# Fitting a minibinder to a SLAP domain-containing protein

How can a small protein grip a surface where greasy and charged groups sit side by side? This site, on a SLAP domain-containing protein from Bacillaceae, mixes tryptophans and aliphatic side chains with arginines, carboxylates and exposed backbone. A binder has to cover the nonpolar parts without stranding polar groups away from water.

Target sequence: MQQLRFEDAWERTLADEDRAEIIRLFSEYTGSGERFIPVRIAVNHQGDLLVTVIVQNTSTGFSEFKNKQLVYEEAEELVAKHIFSIDQLHLPPETSMPWTLIFPPRTIQKNPQLNGLLRELKG

Starting minibinder, 80 residues: MKKRKKKILDIEPLGFDEEKKEYIAKALFSNEESEKFARIDLDGKLISVGESEDEDEEEEYEDFSEQMVAVIDMKLQRIQ

Predicted complex (target, then binder):
């Protein structure tokens, strides 16, 4: 059975409203097989693009999150691309966890409208 | 033997100082009975902690992780 877990930093800082939203989205996507469940998109004070998702390992084995090239697209157009290696996202079997993927300004190729989707790009 | 750093137990973001590029927040730390004012840079480094926004105490406090800063920013954008 798929389980939702929060990393320590999230447990200590997450507002009740955001926690409830994440729990609801996780439940809504139960059984969907989505790699990234969208939660929120924002730009911070440095101009970083913050893409908050629930990362899912729906398999029966451990997953690695190393050298993953992720793209953030709006209307199927590339907005940002970056390579991530995140030890905390080496997830146990059947485990989901929220995470904010941070795209530095240099990786942003278009002005974001904050309505796009995250996906993994192979190769 | 060094004292263990005081851990962040809860945080209430108050704002962002545009001149200094620092987040301002009230934080509750382990083994403290009251909230403190914290200033955190964009990378999560703790700049100051005190009983007011412009105090800096000598105690050792843990730095904010990249994910903590992201969550703080998300909270600030909600209330703005």
């Amino acid at each position: 059975m798929q389980q939702l877990r929060f990393e320590d930093a999230w447990e200590r800082t997450l507002a009740d409203e955001d926690r409830a939203e994440i729990i609801r989205l996780f439940s809504e996507y139960t059984g969907s097989g989505e790699r990234f469940i969208p939660v929120r998109i924002a730009v911070n004070h440095q101009g970083d693009l913050l893409v908050t998702v629930i990362v899912q390992n729906t398999s029966t084995g451990f997953s690695e999150f190393k050298n993953k090239q992720l793209v953030y697209e709006e209307a199927e157009e590339l907005v940002a691309k970056h390579i991530f290696s995140i030890d905390q996202l080496h997830l146990p079997p059947e485990t989901s966890m929220p995470w904010t993927l941070i795209f530095p300004p240099r990786t942003i190729q278009k002005n974001p409208q904050l309505n796009g989707l995250l996906r993994e790009l192979k190769g | 033997m060094k004292k263990r750093k005081k851990k962040i137990l809860d945080i209430e973001p108050l704002g962002f100082d545009e001149e200094k590029k620092e987040y301002i927040a009230k934080a509750l730390f382990s083994n403290e009975e009251s909230e403190k004012f914290a200033r955190i840079d964009l990378d999560g480094k703790l700049i100051s902690v005190g009983e007011s926004e412009d105090e800096d105490e000598e105690e050792e406090y843990e730095d904010f992780s990249e994910q903590m800063v992201a969550v703080i920013d998300m909270k600030l954008q909600r209330i703005q």

The structures here are models, and every effect on binding comes from calculation rather than experiment. Each variant is built on and compared with the template, the best design so far. Mutations always refer to the binder.

## 1. Ile8Asp and Arg78Lys

Loop residue Ile8 hydrogen-bonds through its backbone to target Arg12. Arg78, on the binder's helix, forms a salt bridge with target Asp18 but lies near the like-charged target Arg40.

Predicted binding is essentially unchanged. Asp8 makes no lasting contact, and Lys78 loses the salt bridge while resting against Arg40. Neither original bond appears essential.

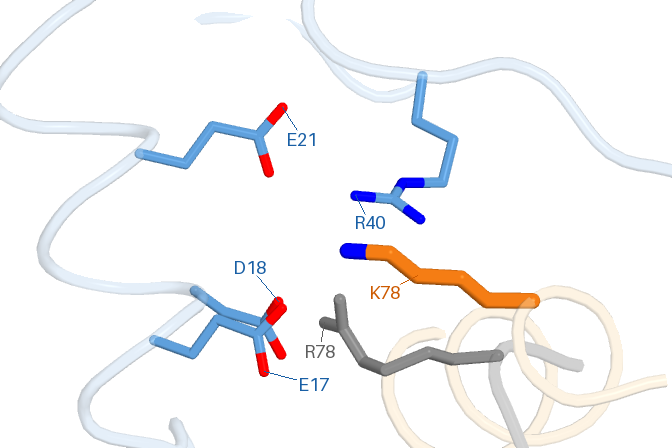
Arg78Lys near target Glu17, Asp18, Glu21 and Arg40, with the old side chain gray, the new one orange and target residues blue. Here and below, any dashes link polar atoms that lie close in one sampled model; the description keeps to bonds found in a majority of the models.

## 2. Asp43Arg and Met74Phe

Asp43 sits in a loop with no regular target partner, while helical Met74 leans on target Arg40.

The variant is about as good a predicted binder as the template. Arg43 also finds no partner. Phe74 touches target Asp18 and Arg40, but binder Asp73 and Gln77 lose contacts, possibly offsetting any gain.

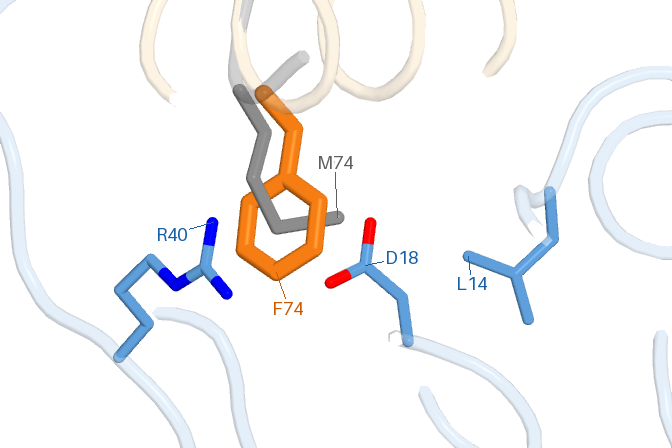
Met74Phe beside target Leu14, Asp18 and Arg40.

## 3. Leu9Met and Gln67Tyr

Strand residue Leu9 grazes target Arg12. Gln67, in the helix, hydrogen-bonds to target Trp10 and the backbone of Thr100, and lies against Trp99 and Thr100.

Predicted binding holds level. Met9 settles against Arg12, and Tyr67 trades the hydrogen bonds for contact with target Ile86 and Trp99. Added nonpolar contact may compensate for the lost bonds.

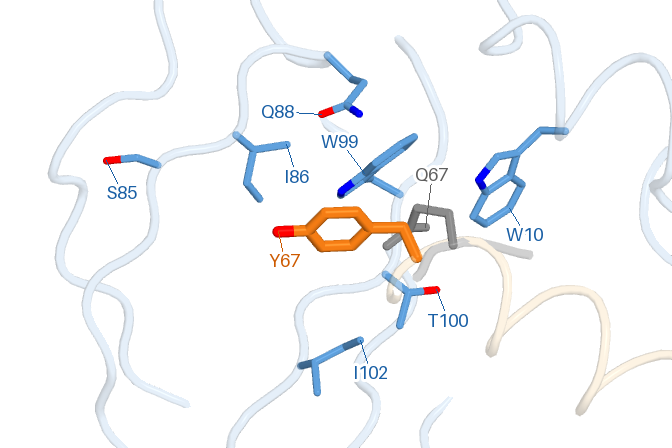
Gln67Tyr among target Trp10, Ile86, Trp99 and Thr100.

## 4. Lys20Glu and Met74Phe

A charge reversal at loop residue Lys20, which has no persistent target contact, accompanies replacement of Met74, the neighbor of target Arg40.

There is no appreciable change in predicted binding. Glu20 stays unengaged, while Phe74 now meets target Arg40 and Thr52. The ring evidently fits, though it finds different neighbors from one model to another.

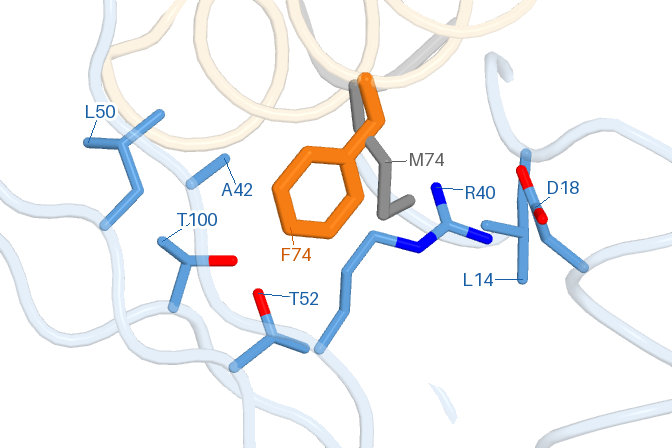
Met74Phe with target Arg40, Ala42, Leu50 and Thr52.

## 5. Ile8Val and Phe16His

Ile8 offers its backbone to target Arg12, and strand residue Phe16 rests against target His45.

Predicted binding stays about the same. Val8 retains its bond, as a backbone interaction allows. His16 keeps the ring contact and adds a hydrogen bond to His45, which may do little more than replace bonds to water.

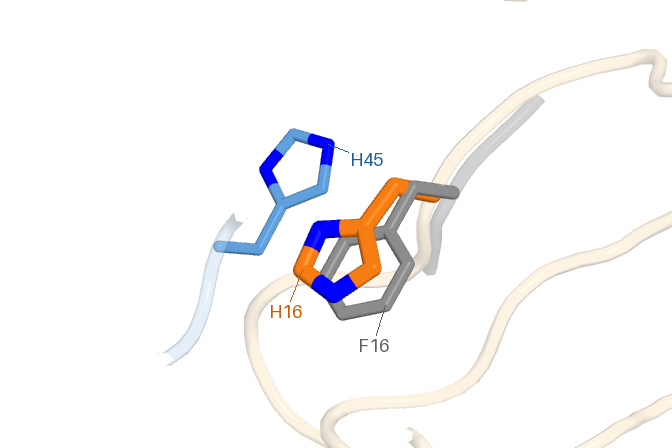
Phe16His next to target His45.

## 6. Leu42Ile and Glu66Ala

Loop residue Leu42 touches target Gln46, and helical Glu66 lies against target Ile102.

The pair leaves predicted binding much as it was. Ile42 reaches target His45 as well as Gln46, whereas Ala66 only brushes Ile102. Either these contacts matter little or the changes cancel.

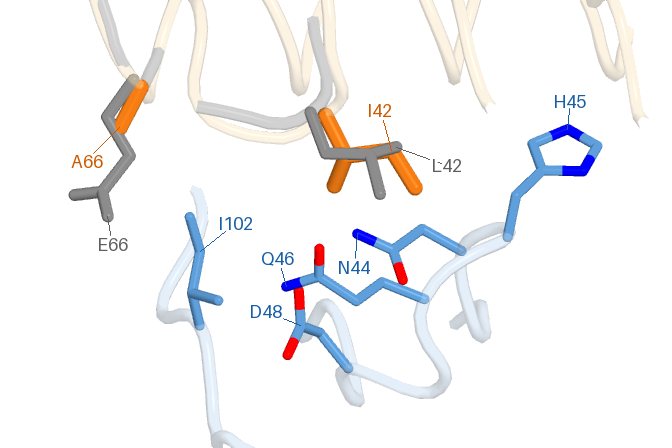
Leu42Ile and Glu66Ala near target His45, Gln46 and Ile102.

## 7. Tyr23Ser and Ser65Trp

Tyr23, on the second strand, lies against target His45. Ser65, just before the helix, skims target Ala9.

This variant is a poorer predicted binder, and the template is retained. No reliable bound arrangement emerges, so new contacts cannot be assigned. Removing the ring could leave His45 less well covered, or tryptophan could crowd the interface, but the two effects cannot be separated.

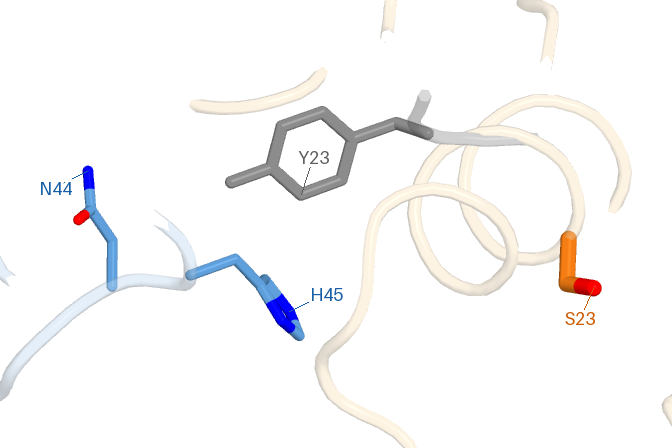
Tyr23Ser near target Asn44 and His45, with the variant overlaid on the template's pose.

## 8. Glu62Asp and Val71Ile

Loop residue Glu62 forms a salt bridge with target Arg12. Helical Val71 nestles among target Trp10, Thr13 and Leu14.

Predicted binding neither rises nor falls appreciably. The shorter Asp62 loses the bridge, and Ile71 keeps Trp10 and Thr13 but not Leu14. A larger branched side chain apparently fits this recess no better.

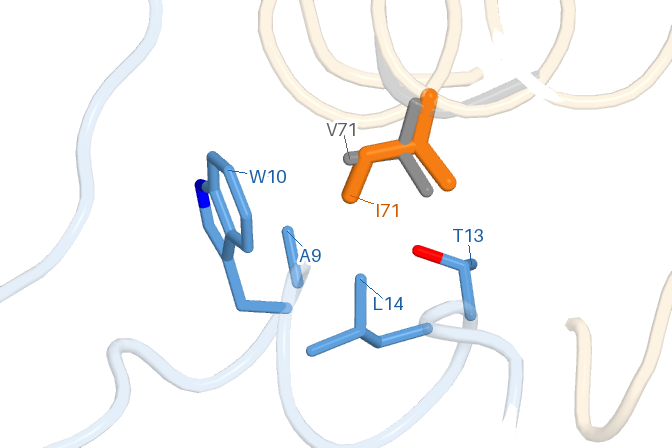
Val71Ile among target Ala9, Trp10, Thr13 and Leu14.

## 9. Ile8Thr and Gln67Glu

Ile8 has its backbone bond to target Arg12, while Gln67 bonds to target Trp10 and Thr100 beside Trp99.

Predicted binding is reduced, and the modelled placement is too uncertain to read contacts from. Since position 8 has tolerated aspartate and valine, suspicion falls on Glu67, although it is not tested alone. Tyrosine is accepted here without the original hydrogen bonds, so the likelier problem is burying a charge.

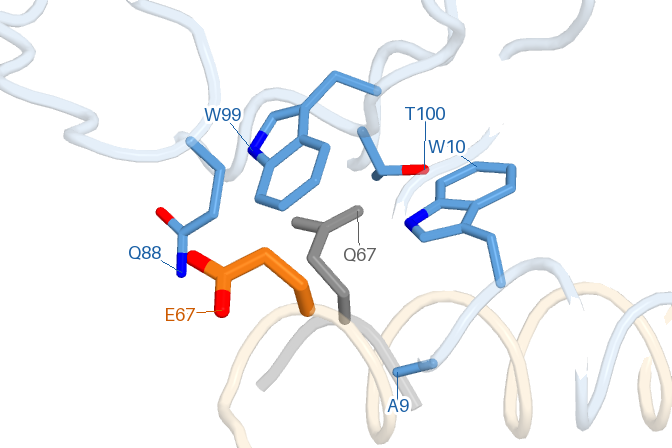
Gln67Glu near target Trp10, Trp99 and Thr100.

## 10. Glu18Gly and Arg78Ile

Binder Glu18, in a loop, has only glancing contact with target His45. Arg78 pairs with target Asp18, close to target Arg40.

As a predicted binder, the variant roughly matches the template. Gly18 makes no consistent contact, and Ile78 rests on Arg40. Losing the salt bridge may be balanced by relief of repulsion, although the still-positive Lys78 also suggests a simply tolerant position.

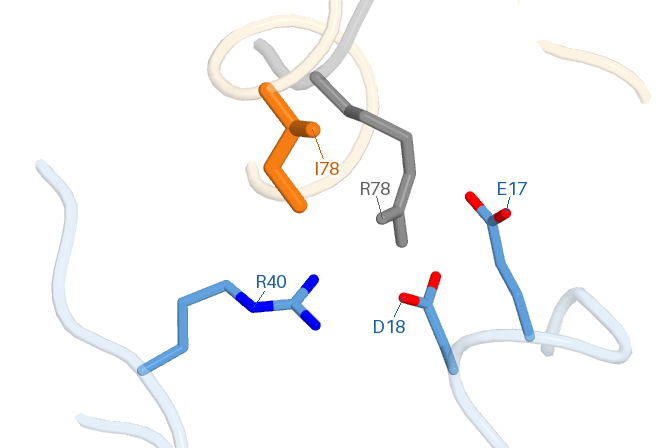
Arg78Ile beside target Glu17, Asp18 and Arg40.

## 11. Glu18Lys and Val71Ile

Binder Glu18, at the fringe of target His45, reverses charge. Val71 gains a carbon in its recess by target Trp10, Thr13 and Leu14.

Predicted binding remains where it was. Lys18 engages nothing steadily, and Ile71 again reaches only Trp10 and Thr13, reinforcing the inference that extra aliphatic bulk adds little here.

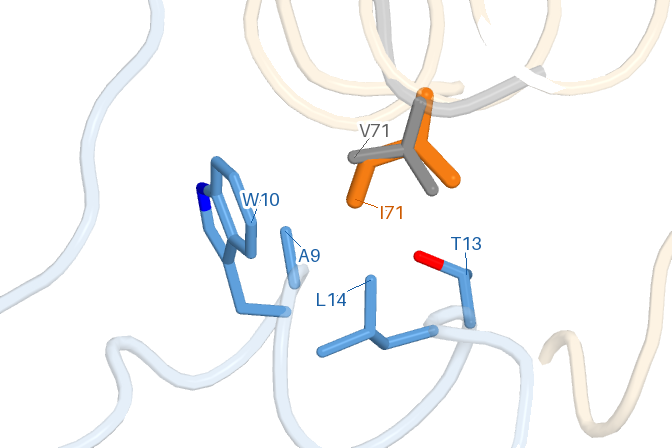
Val71Ile facing target Trp10, Thr13 and Leu14.

## 12. Asp73Phe

Asp73, in the helix, holds its charged side chain against target Asn44 and Leu50.

The variant is a better predicted binder and becomes the template. Phe73 spreads across target Val43, Asn44, His45 and Leu50. This lone mutation earns the credit, probably because a broad nonpolar ring replaces a carboxylate that is costly to shield from water. The gain comes despite binder Gln77 losing its hydrogen bond to the Val43 backbone.

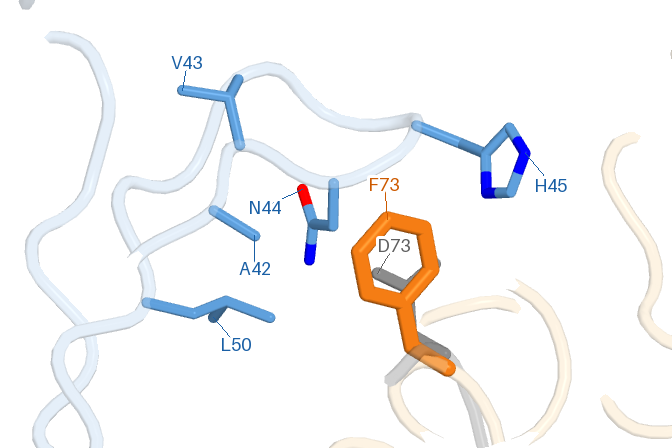
Asp73Phe against target Val43, Asn44, His45 and Leu50.

## 13. Leu9Glu and Val71His

Leu9 makes marginal contact with target Arg12, and Val71 sits against target Trp10, Thr13 and Leu14.

Predicted binding is improved, and both mutations join Phe73 in the template. His71 preserves valine's contacts and adds a hydrogen bond to Thr13. A flat ring with polar nitrogens plausibly suits this mixed recess better than valine or isoleucine. Glu9 still only skirts Arg12, but charge attraction could contribute, so neither mutation can claim the gain alone.

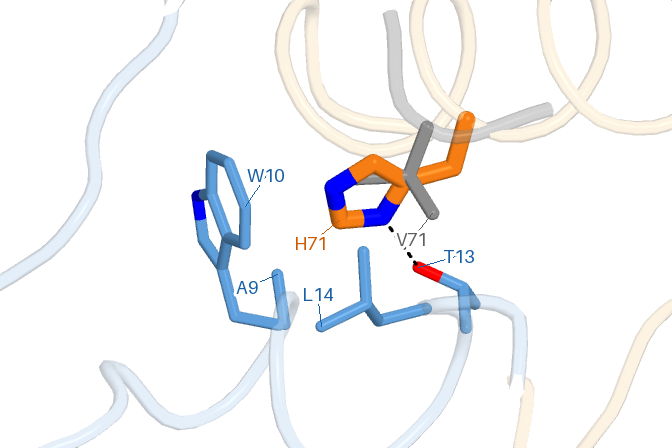
Val71His among target Ala9, Trp10, Thr13 and Leu14.

## 14. Ile11Val and Met74Phe

Strand residue Ile11 touches target Thr13, and Met74 lies along target Arg40.

The result is a better predicted binder, so both mutations are carried forward. Val11 keeps its contact, while Phe74 meets target Arg40, Ala42 and Leu50. Met74Phe brought no gain in variants 2 and 4. The neighboring Phe73, which also touches Leu50, may now help seat the ring, though His71 or the smaller Val11 could matter too.

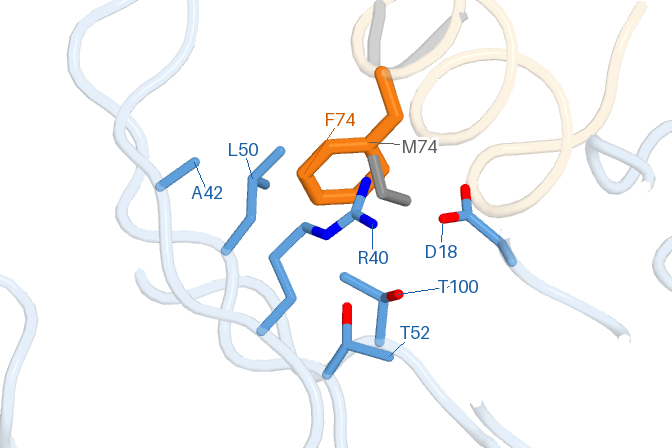
Met74Phe with target Arg40, Ala42 and Leu50.

## 15. Leu42Pro

In the current template, Leu42 touches target Gln46 and also hydrogen-bonds to it through the backbone.

Predicted binding is effectively unaltered, and the template stands. Proline, which has no backbone NH, keeps the contact but loses the bond, suggesting that this bond contributes little.

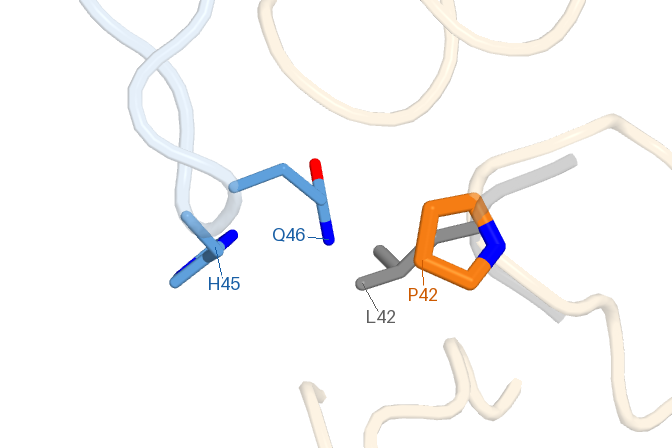
Leu42Pro beside target His45 and Gln46.

## 16. Lys6Leu and Met68Gln

Loop residue Lys6 has no stable target contact. Helical Met68 covers target Ala9 and Thr13.

The variant is no better or worse a predicted binder, and is not adopted. Leu6 remains unengaged. Gln68 touches Thr13 and hydrogen-bonds to the Ala9 backbone, and binder His71 gains bonds to the target backbone. Losses may offset these gains: the Glu62 salt bridge disappears, as does Phe74's contact with target Ala42.

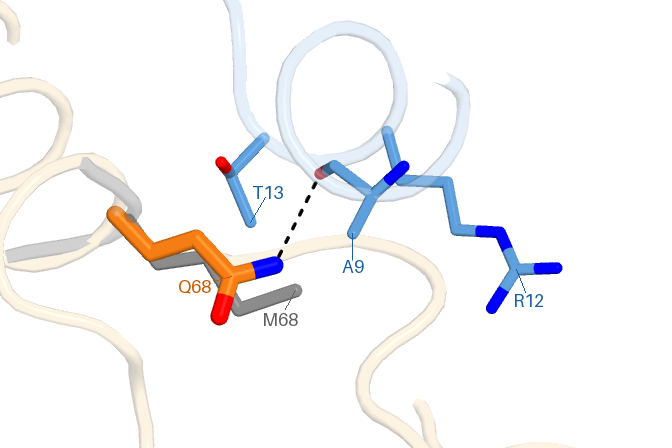
Met68Gln near target Ala9, Arg12 and Thr13.

## The resulting design

The best design is variant 14, carrying Leu9Glu, Ile11Val, Val71His, Asp73Phe and Met74Phe. It is a far better predicted binder than the starting design, and its interface is modelled with confidence.

Final sequence: MKKRKKKIEDVEPLGFDEEKKEYIAKALFSNEESEKFARIDLDGKLISVGESEDEDEEEEYEDFSEQMVAHIFFKLQRIQ

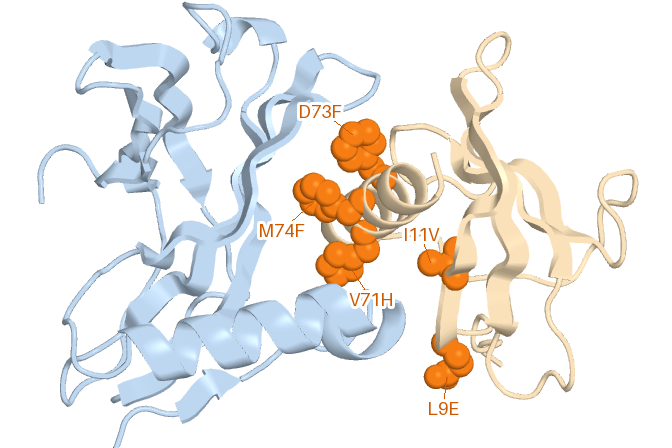
The final complex, with the target pale blue, the binder pale orange and side chains that differ from the start as orange spheres.

## What this target asks of a binder

The binder's helix carries most of the modelled interface. The predictions most clearly favor a nonpolar ring at position 73, covering target Val43 to His45 and Leu50. In that setting, and alongside their companion mutations, they also favor phenylalanine at 74 and a hydrogen-bonding histidine at 71, against target Trp10, Thr13 and Leu14.

Position 67, beside the target's tryptophans, accepts neutral glutamine or tyrosine, and rings at 16 and 23 flank target His45. The predictions argue against glutamate at 67 and against shrinking Tyr23 while enlarging Ser65, though both warnings come from paired mutations. Changing outlying loop charges or the salt bridges at 62 and 78 makes little predicted difference. The models instead favor fitting side chains closely to the surface beneath the helix, with polar atoms placed where the target can pair with them.